# Mutating a nanobody against a Nevevirus VRR-NUC protein

An aspartate on a helix near the target's C terminus sits among hydrophobic side chains and hydrogen-bonds to the backbone of the starting nanobody's CDR3. The target is a VRR-NUC domain-containing protein from Nevevirus. All structures and binding effects here are computed, not measured, and may be mistaken.

Target sequence: MNEAKFQNTVLKPRIKDTFPGCIVMKNDPNIIQGIPDLTVLYQDKYALLEVKKSRTAPHQPNQDYYIEEVQNMGGYARFVYPENIEEVLADMNLWFNK

Starting nanobody: QVQLQESGGGLVQAGGSLRLSCAASGRTRFINVMGWFRQAPGKEREFVAAINWRDGSTYDADSVKGRFAISRDNAKNTVYLQMNSLKPEDTAVYYCAASELFFIYDSEKYYEYWGQGTQVTVSS

Structure prediction before any mutation:
Amino acid sequence: MNEAKFQNTVLKPRIKDTFPGCIVMKNDPNIIQGIPDLTVLYQDKYALLEVKKSRTAPHQPNQDYYIEEVQNMGGYARFVYPENIEEVLADMNLWFNK
Amino acid sequence: QVQLQESGGGLVQAGGSLRLSCAASGRTRFINVMGWFRQAPGKEREFVAAINWRDGSTYDADSVKGRFAISRDNAKNTVYLQMNSLKPEDTAVYYCAASELFFIYDSEKYYEYWGQGTQVTVSS
């Protein structure tokens, strides 16, 4: 499954089902190169997700930078791919309910 | 991309102590939780202890609470399991594990990286 198909047919529907009423925004890489693909707004928090087609898919250097910077700010940010989606959604649920 | 190497296992008498170490190498910048699991012969692997890198919180299984303590040396990317007041039922292979998740620590399915294990044998 390619990255775009995973994002649009699996990940986004699962996010909306898991977090009813959330807002999912697609971030524009032409404005901030390497920005994570998705911002999820839910309740009083956010999560940034960089979507990959697999666990072993290569990272662009500035993707690592933004994920790490958001984590250092105390925010939720991470990579998500088909192999870890269930784990990531469970982890995000704990984040949003802190 | 992350390699975990345990050390410090061995044979010890009941009531004794051991300290296990687990060194992480490779792509460690996104690891947020490290933990210890153990597996006795004929039993399922069970959670022992975990530490959250961000806030330093530690979590212990009820069976080891008060006897085992997990700690971290941030400069060495190493976690330790101090095991005191050892009992024969603590005999097991101890596995180090690491996760990029933030908040889930007590189920092995949430850990992406695993060491090979180190044997701890507690004689009566």

Numbering is sequential along each chain. The aspartate is target Asp91, and binder Leu101 through Ile104 gather around it. The binder's CDR1 meets another helix, which carries target Asp64, Ile67 and Glu68.

## Round 1: R29L

R29L in CDR1 is predicted to disfavor binding. Binder Arg29 forms salt bridges with target Asp64 and Glu68, while the leucine variant has no reliable placement. Losing a positive charge beside these acids is the likely cause. The starting sequence remains the working design.

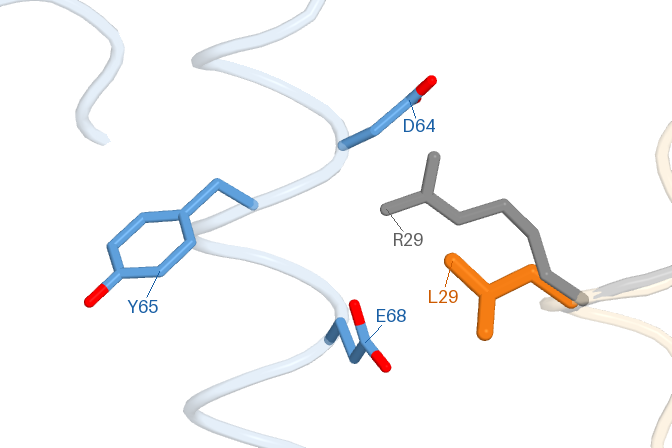
R29L near target Asp64, Tyr65 and Glu68, with the old side chain gray, the new one orange and target residues blue. Dashes in these pictures mark polar contacts in a single prediction; some don't hold up in repeat predictions, and the text doesn't count them.

## Round 2: F103P

With F103P in the binder, predicted affinity falls. Binder Phe103 lies against target Tyr76, Leu94, Trp95 and Lys98, and its backbone hydrogen-bonds to Asp91. Proline lacks both the aromatic ring and the backbone NH, which may explain why no convincing complex emerges. Phe103 stays.

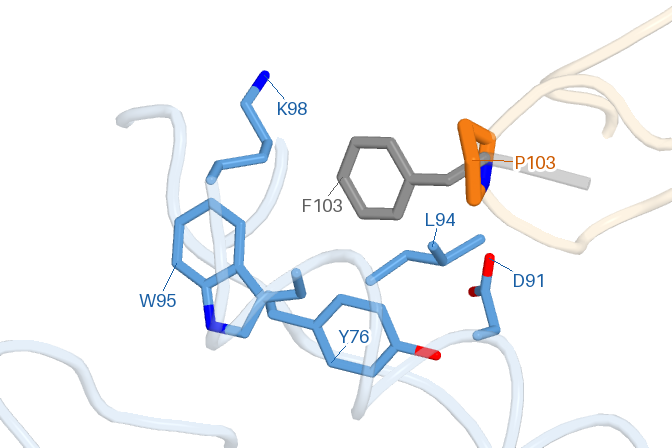
F103P laid onto the earlier pose, among target Tyr76, Asp91, Leu94, Trp95 and Lys98.

## Round 3: N32Q

In modelled binding, the N32Q variant is improved. Asn32 in CDR1 only grazes target Gln71, whereas glutamine hydrogen-bonds to it. The extra methylene probably brings the amide within reach. N32Q enters the working design.

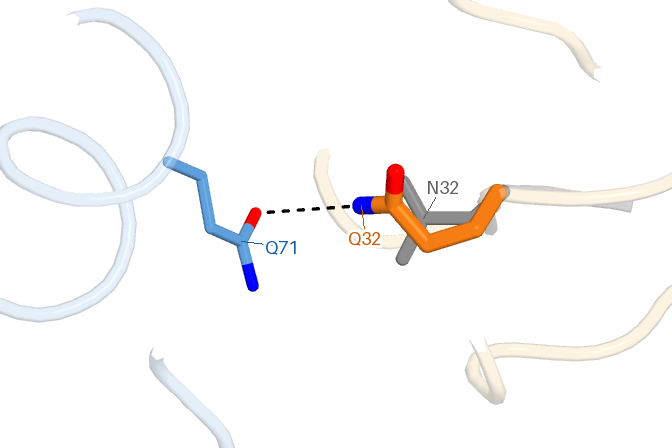
N32Q beside target Gln71.

## Round 4: I31T

I31T in CDR1 has a roughly neutral predicted influence on binding. Neither side chain keeps in contact with the target. Nearby, binder Arg27 loses its packing on target His59 and its salt bridge to Asp64, apparently at little cost. Ile31 is kept.

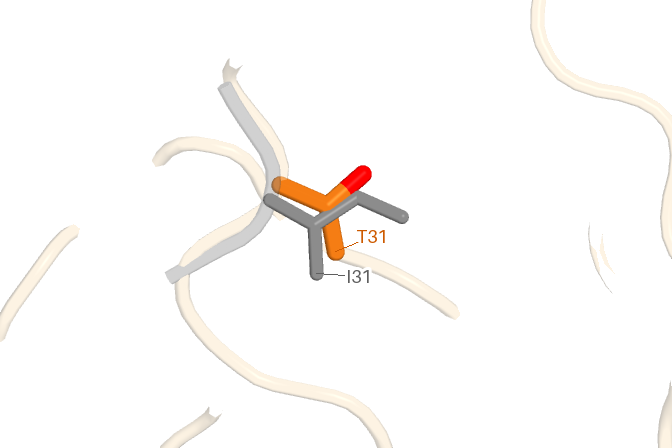
I31T, with no target residue close enough to draw.

## Round 5: F102I+F103V+I104V

When F102I+F103V+I104V goes into the binder, predicted affinity falls sharply. The original CDR3 stretch covers target Gln71, Tyr76 and the helix face from Ala90 to Lys98. The variant cannot be placed with confidence. Smaller, β-branched side chains may cover this surface poorly, though no single mutation can be blamed. The set is dropped.

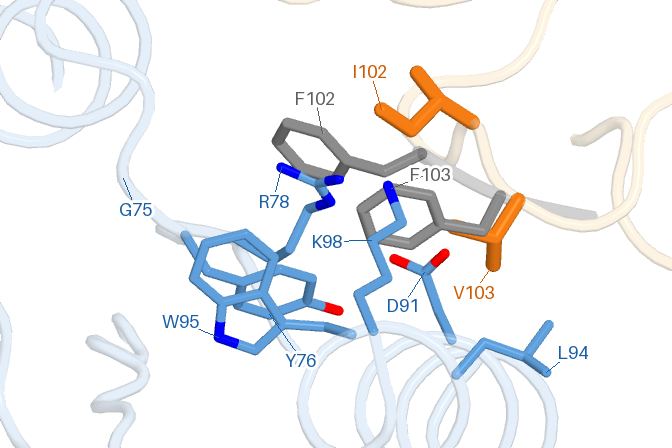
F102I and F103V near target Tyr76, Asp91, Leu94 and Trp95.

## Round 6: L101D

Binding-wise, the L101D variant is predicted to be severely impaired. Leu101 in CDR3 rests on target Glu87, Val88 and Asp91, and with aspartate the binding mode becomes uncertain. A carboxylate between those acids is probably repelled. Leu101 stays.

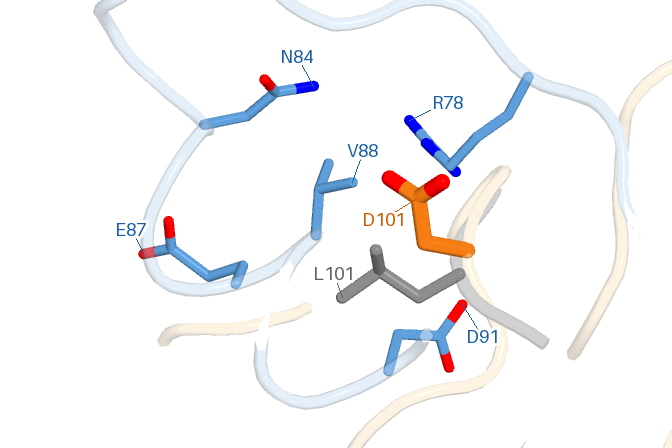
L101D laid onto the earlier pose, near target Glu87, Val88 and Asp91.

## Round 7: F30I

F30I in CDR1 strongly disfavors computed binding. Binder Phe30 nestles against target Asp64, Ile67, Glu68 and Phe79, but the isoleucine variant finds no dependable pose. Hydrophobicity alone seems insufficient, and a β-branched chain may fit badly where a flat ring sits. The mutation is discarded.

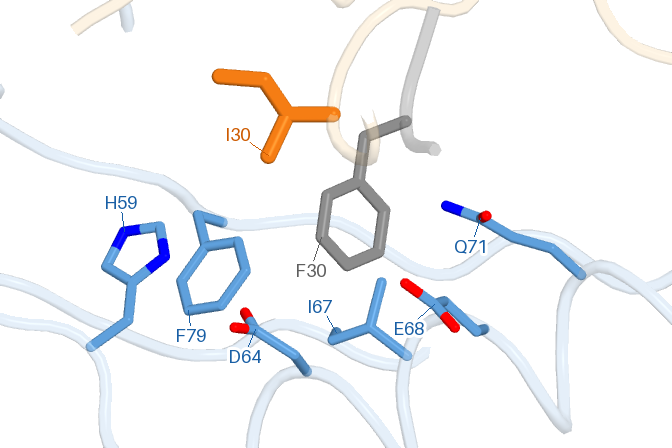
F30I among target Asp64, Ile67, Glu68 and Phe79.

## Round 8: F102Y

With F102Y in the binder, predicted affinity roughly holds. Tyr102 keeps the packing on target Gln71 and Tyr76 and the backbone bond to Asp91, and adds hydrogen bonds to the backbone of target Gly75 and Ala77. These may only repay the cost of taking the hydroxyl out of water. The working design keeps Phe102.

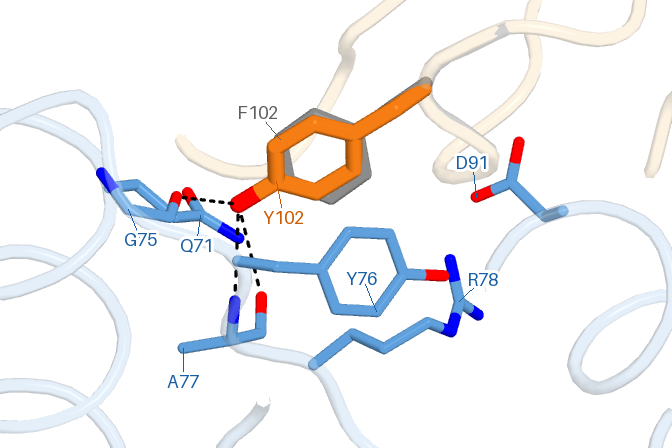
F102Y beside target Gln71, Gly75, Tyr76 and Ala77.

## Round 9: L101P

In modelled binding, the L101P variant is greatly impaired. The leucine's packing on target Glu87, Val88 and Asp91 gives way to a poorly defined complex. Proline may distort CDR3 just before the backbone segment that holds target Asp91. It is not carried forward.

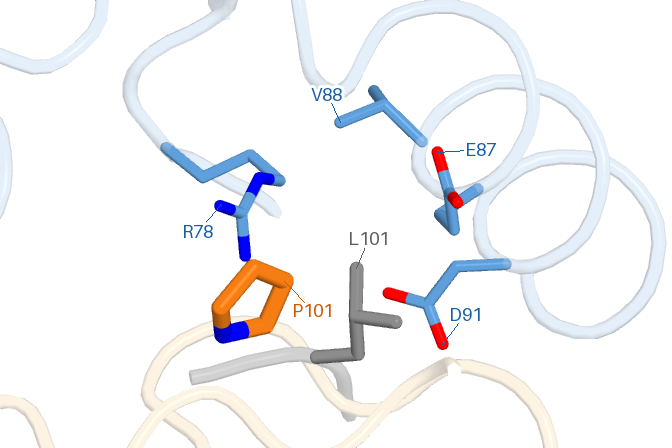
L101P laid onto the earlier pose, near target Arg78, Glu87, Val88 and Asp91.

## Round 10: F30Y

F30Y in CDR1 is predicted to disfavor binding. Tyrosine still touches target Asp64, Ile67 and Phe79 and gains a hydrogen bond to Asp64, but no longer packs against Glu68. Binder Arg27 also loses its salt bridge to Asp64. Accommodating the hydroxyl seems to cost more than the new bond returns, so Phe30 stays.

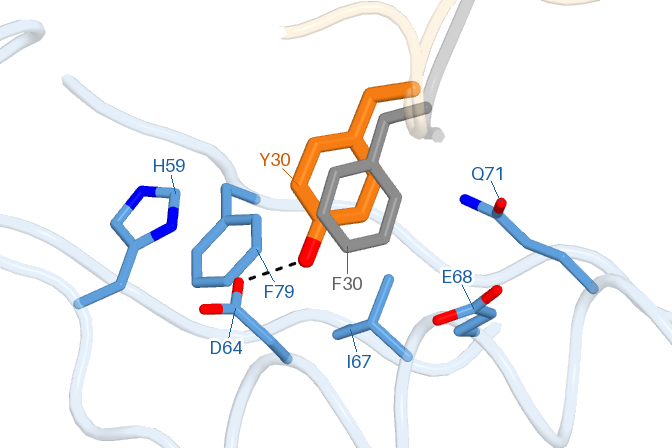
F30Y among target Asp64, Ile67, Glu68 and Phe79.

## Round 11: D106E

When D106E goes into the binder, predicted affinity rises substantially. Neither acid at this CDR3 position makes lasting contact with the target, but the neighbors shift. Binder Tyr105 now packs against target Asp91 and hydrogen-bonds to it, and binder Phe102 trades target Gln71 for Trp95. Packing is lost between binder Phe103 and target Tyr76, and between binder Arg27 and target His59.

The loop may settle into a better fit, although the contacts do not show why a longer acid causes this. D106E joins N32Q in the working design.

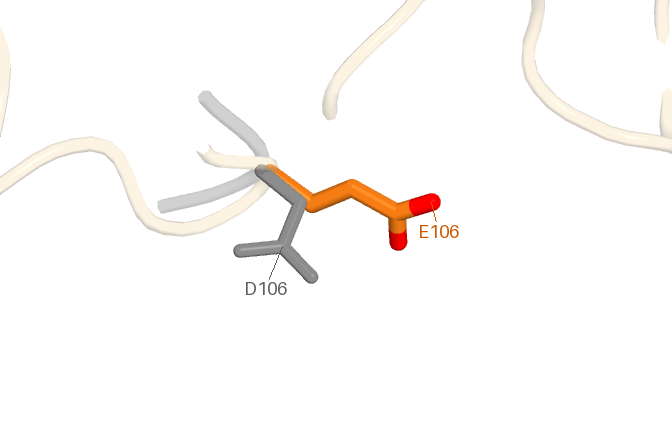
D106E, with no target residue close enough to draw.

## Round 12: F30M+F103Y+E112D

Binding-wise, the F30M+F103Y+E112D variant is computed to be heavily impaired. Binder Met30 and Tyr103 keep the partners of the phenylalanines they replace. The shortened acid at binder position 112 moves its salt bridge from target Arg78 to Arg55. In CDR1, Arg29 loses its bridge to target Asp64, while Arg27 regains packing on target His59. The altered salt bridges or the missing ring at position 30 could be responsible, but the effects cannot be separated. The set is rejected.

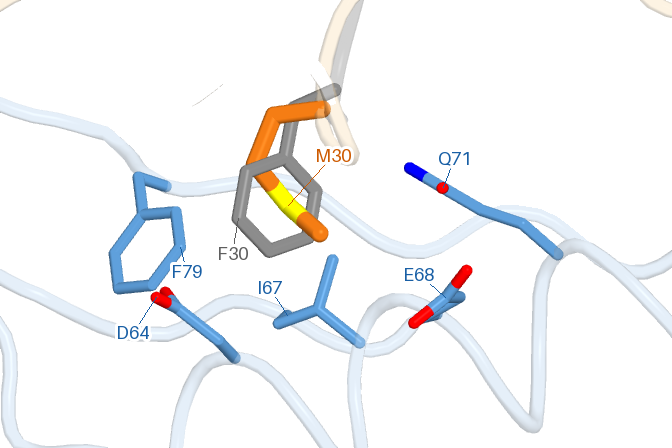
F30M among target Asp64, Ile67, Glu68 and Phe79.

## Round 13: L101G+F102R+F103Y

L101G+F102R+F103Y in CDR3 favors predicted binding. Binder Gly101 gives up the leucine's packing and only brushes target Arg78 and Asp91. Binder Arg102 stays against target Tyr76 and Trp95 and adds hydrogen bonds to the backbone of Gly74 and Gly75. Binder Tyr103 still lies on target Leu94, Trp95 and Lys98, and the backbone bonds to Asp91 persist. Farther along the loop, Lys109 gains contact with target Glu87, and Tyr110 with target Ala90.

Leucine is therefore dispensable in this setting, which suggests that aspartate and proline bring problems of their own at position 101. Credit belongs to the combination, which enters the working design whole.

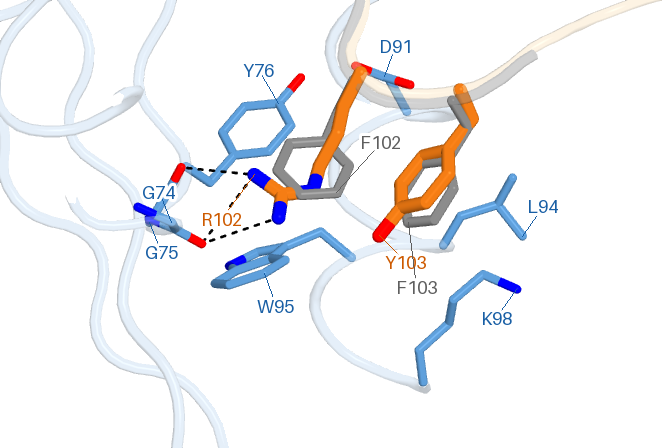
F102R and F103Y near target Gly74, Gly75, Tyr76, Asp91, Leu94 and Trp95.

## Round 14: F30Q

With F30Q in the binder, expected affinity falls. Glutamine touches target Ile67 and Phe79 and hydrogen-bonds to the Asp64 backbone, but loses the ring's packing on Asp64 and Glu68. Binder Arg29 and Glu112 stop packing against target Asp64 and Arg55, respectively, while binder Gln32 gains packing on target Gln71. A flexible amide probably fills this partly hydrophobic site less well. Phe30 is retained.

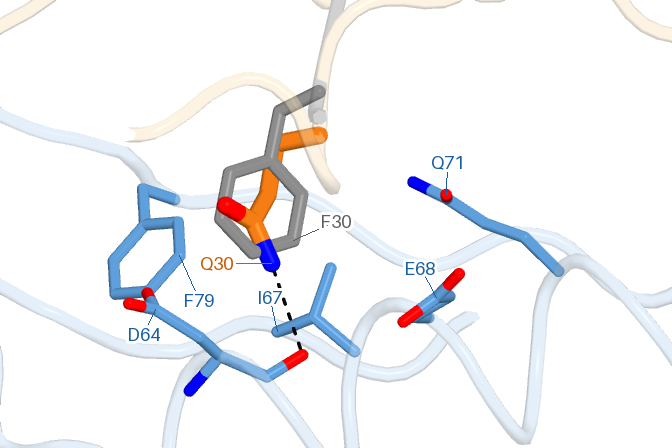
F30Q among target Asp64, Ile67, Glu68 and Phe79.

## Round 15: R102K

In modelled binding, the R102K variant is severely impaired. Lysine preserves the charge and the contacts with target Gly74, Tyr76 and Asp91, but loses the Gly75 hydrogen bond and the Trp95 packing. Binder Lys109 and Glu112 also lose packing on target Glu87 and Arg55. Since phenylalanine and tyrosine are both accommodated here in an earlier background, arginine's broad, flat end may matter more than its charge. Arg102 stays.

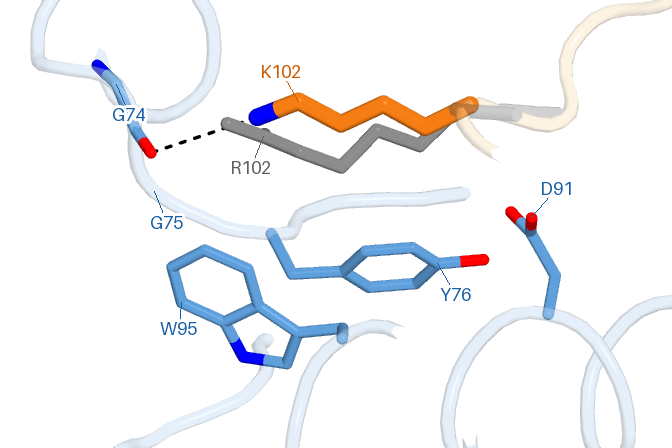
R102K beside target Gly74, Gly75, Tyr76, Asp91 and Trp95.

## Round 16: R29D

R29D in CDR1 strongly disfavors predicted binding. Binder Arg29 leans on target Asp64 and pairs with Glu68, whereas aspartate puts a negative charge close to Glu68. Binder Phe30 also loses contact with that glutamate, and Arg54 in CDR2 loses its bond to the backbone of target Gln71. Repulsion plausibly loosens the surrounding interface. Arg29 is kept.

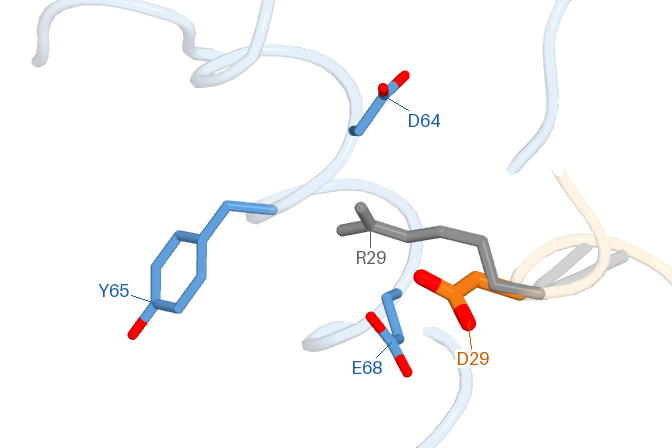
R29D near target Asp64, Tyr65 and Glu68.

## The resulting design: N32Q+L101G+F102R+F103Y+D106E

The best design overall is the working design from round 13. It is predicted to bind far better than the starting nanobody, and its interface is modelled with confidence.

Final nanobody: QVQLQESGGGLVQAGGSLRLSCAASGRTRFIQVMGWFRQAPGKEREFVAAINWRDGSTYDADSVKGRFAISRDNAKNTVYLQMNSLKPEDTAVYYCAASEGRYIYESEKYYEYWGQGTQVTVSS

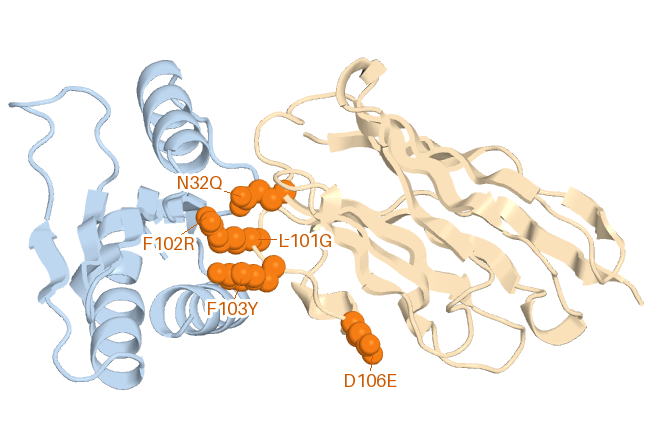
The whole final complex, with the target pale blue, the binder pale orange and side chains that differ from the start as orange spheres.

## What this target wants from a binder

Facing the target's acidic helix, the predictions favor a positive charge at binder position 29, where arginine pairs with target Glu68. They favor phenylalanine at 30, against target Ile67 and Phe79, over branched, polar or hydroxyl-bearing alternatives. At 32, glutamine has the reach for target Gln71.

In CDR3, they favor a backbone at 102 and 103 that bonds to target Asp91. Position 102 suits a flat side chain against target Tyr76 and Trp95, and 103 an aromatic ring against target Leu94, Trp95 and Lys98. The best combination tried is binder Gly101, Arg102 and Tyr103, with Glu106 apparently helping indirectly.

The predictions argue against acids at binder positions 29 and 101, proline at 101 or 103, lysine at 102, and shrinking 102 through 104 together. An added hydrogen bond does not guarantee better predicted binding, particularly when it comes at the expense of existing packing.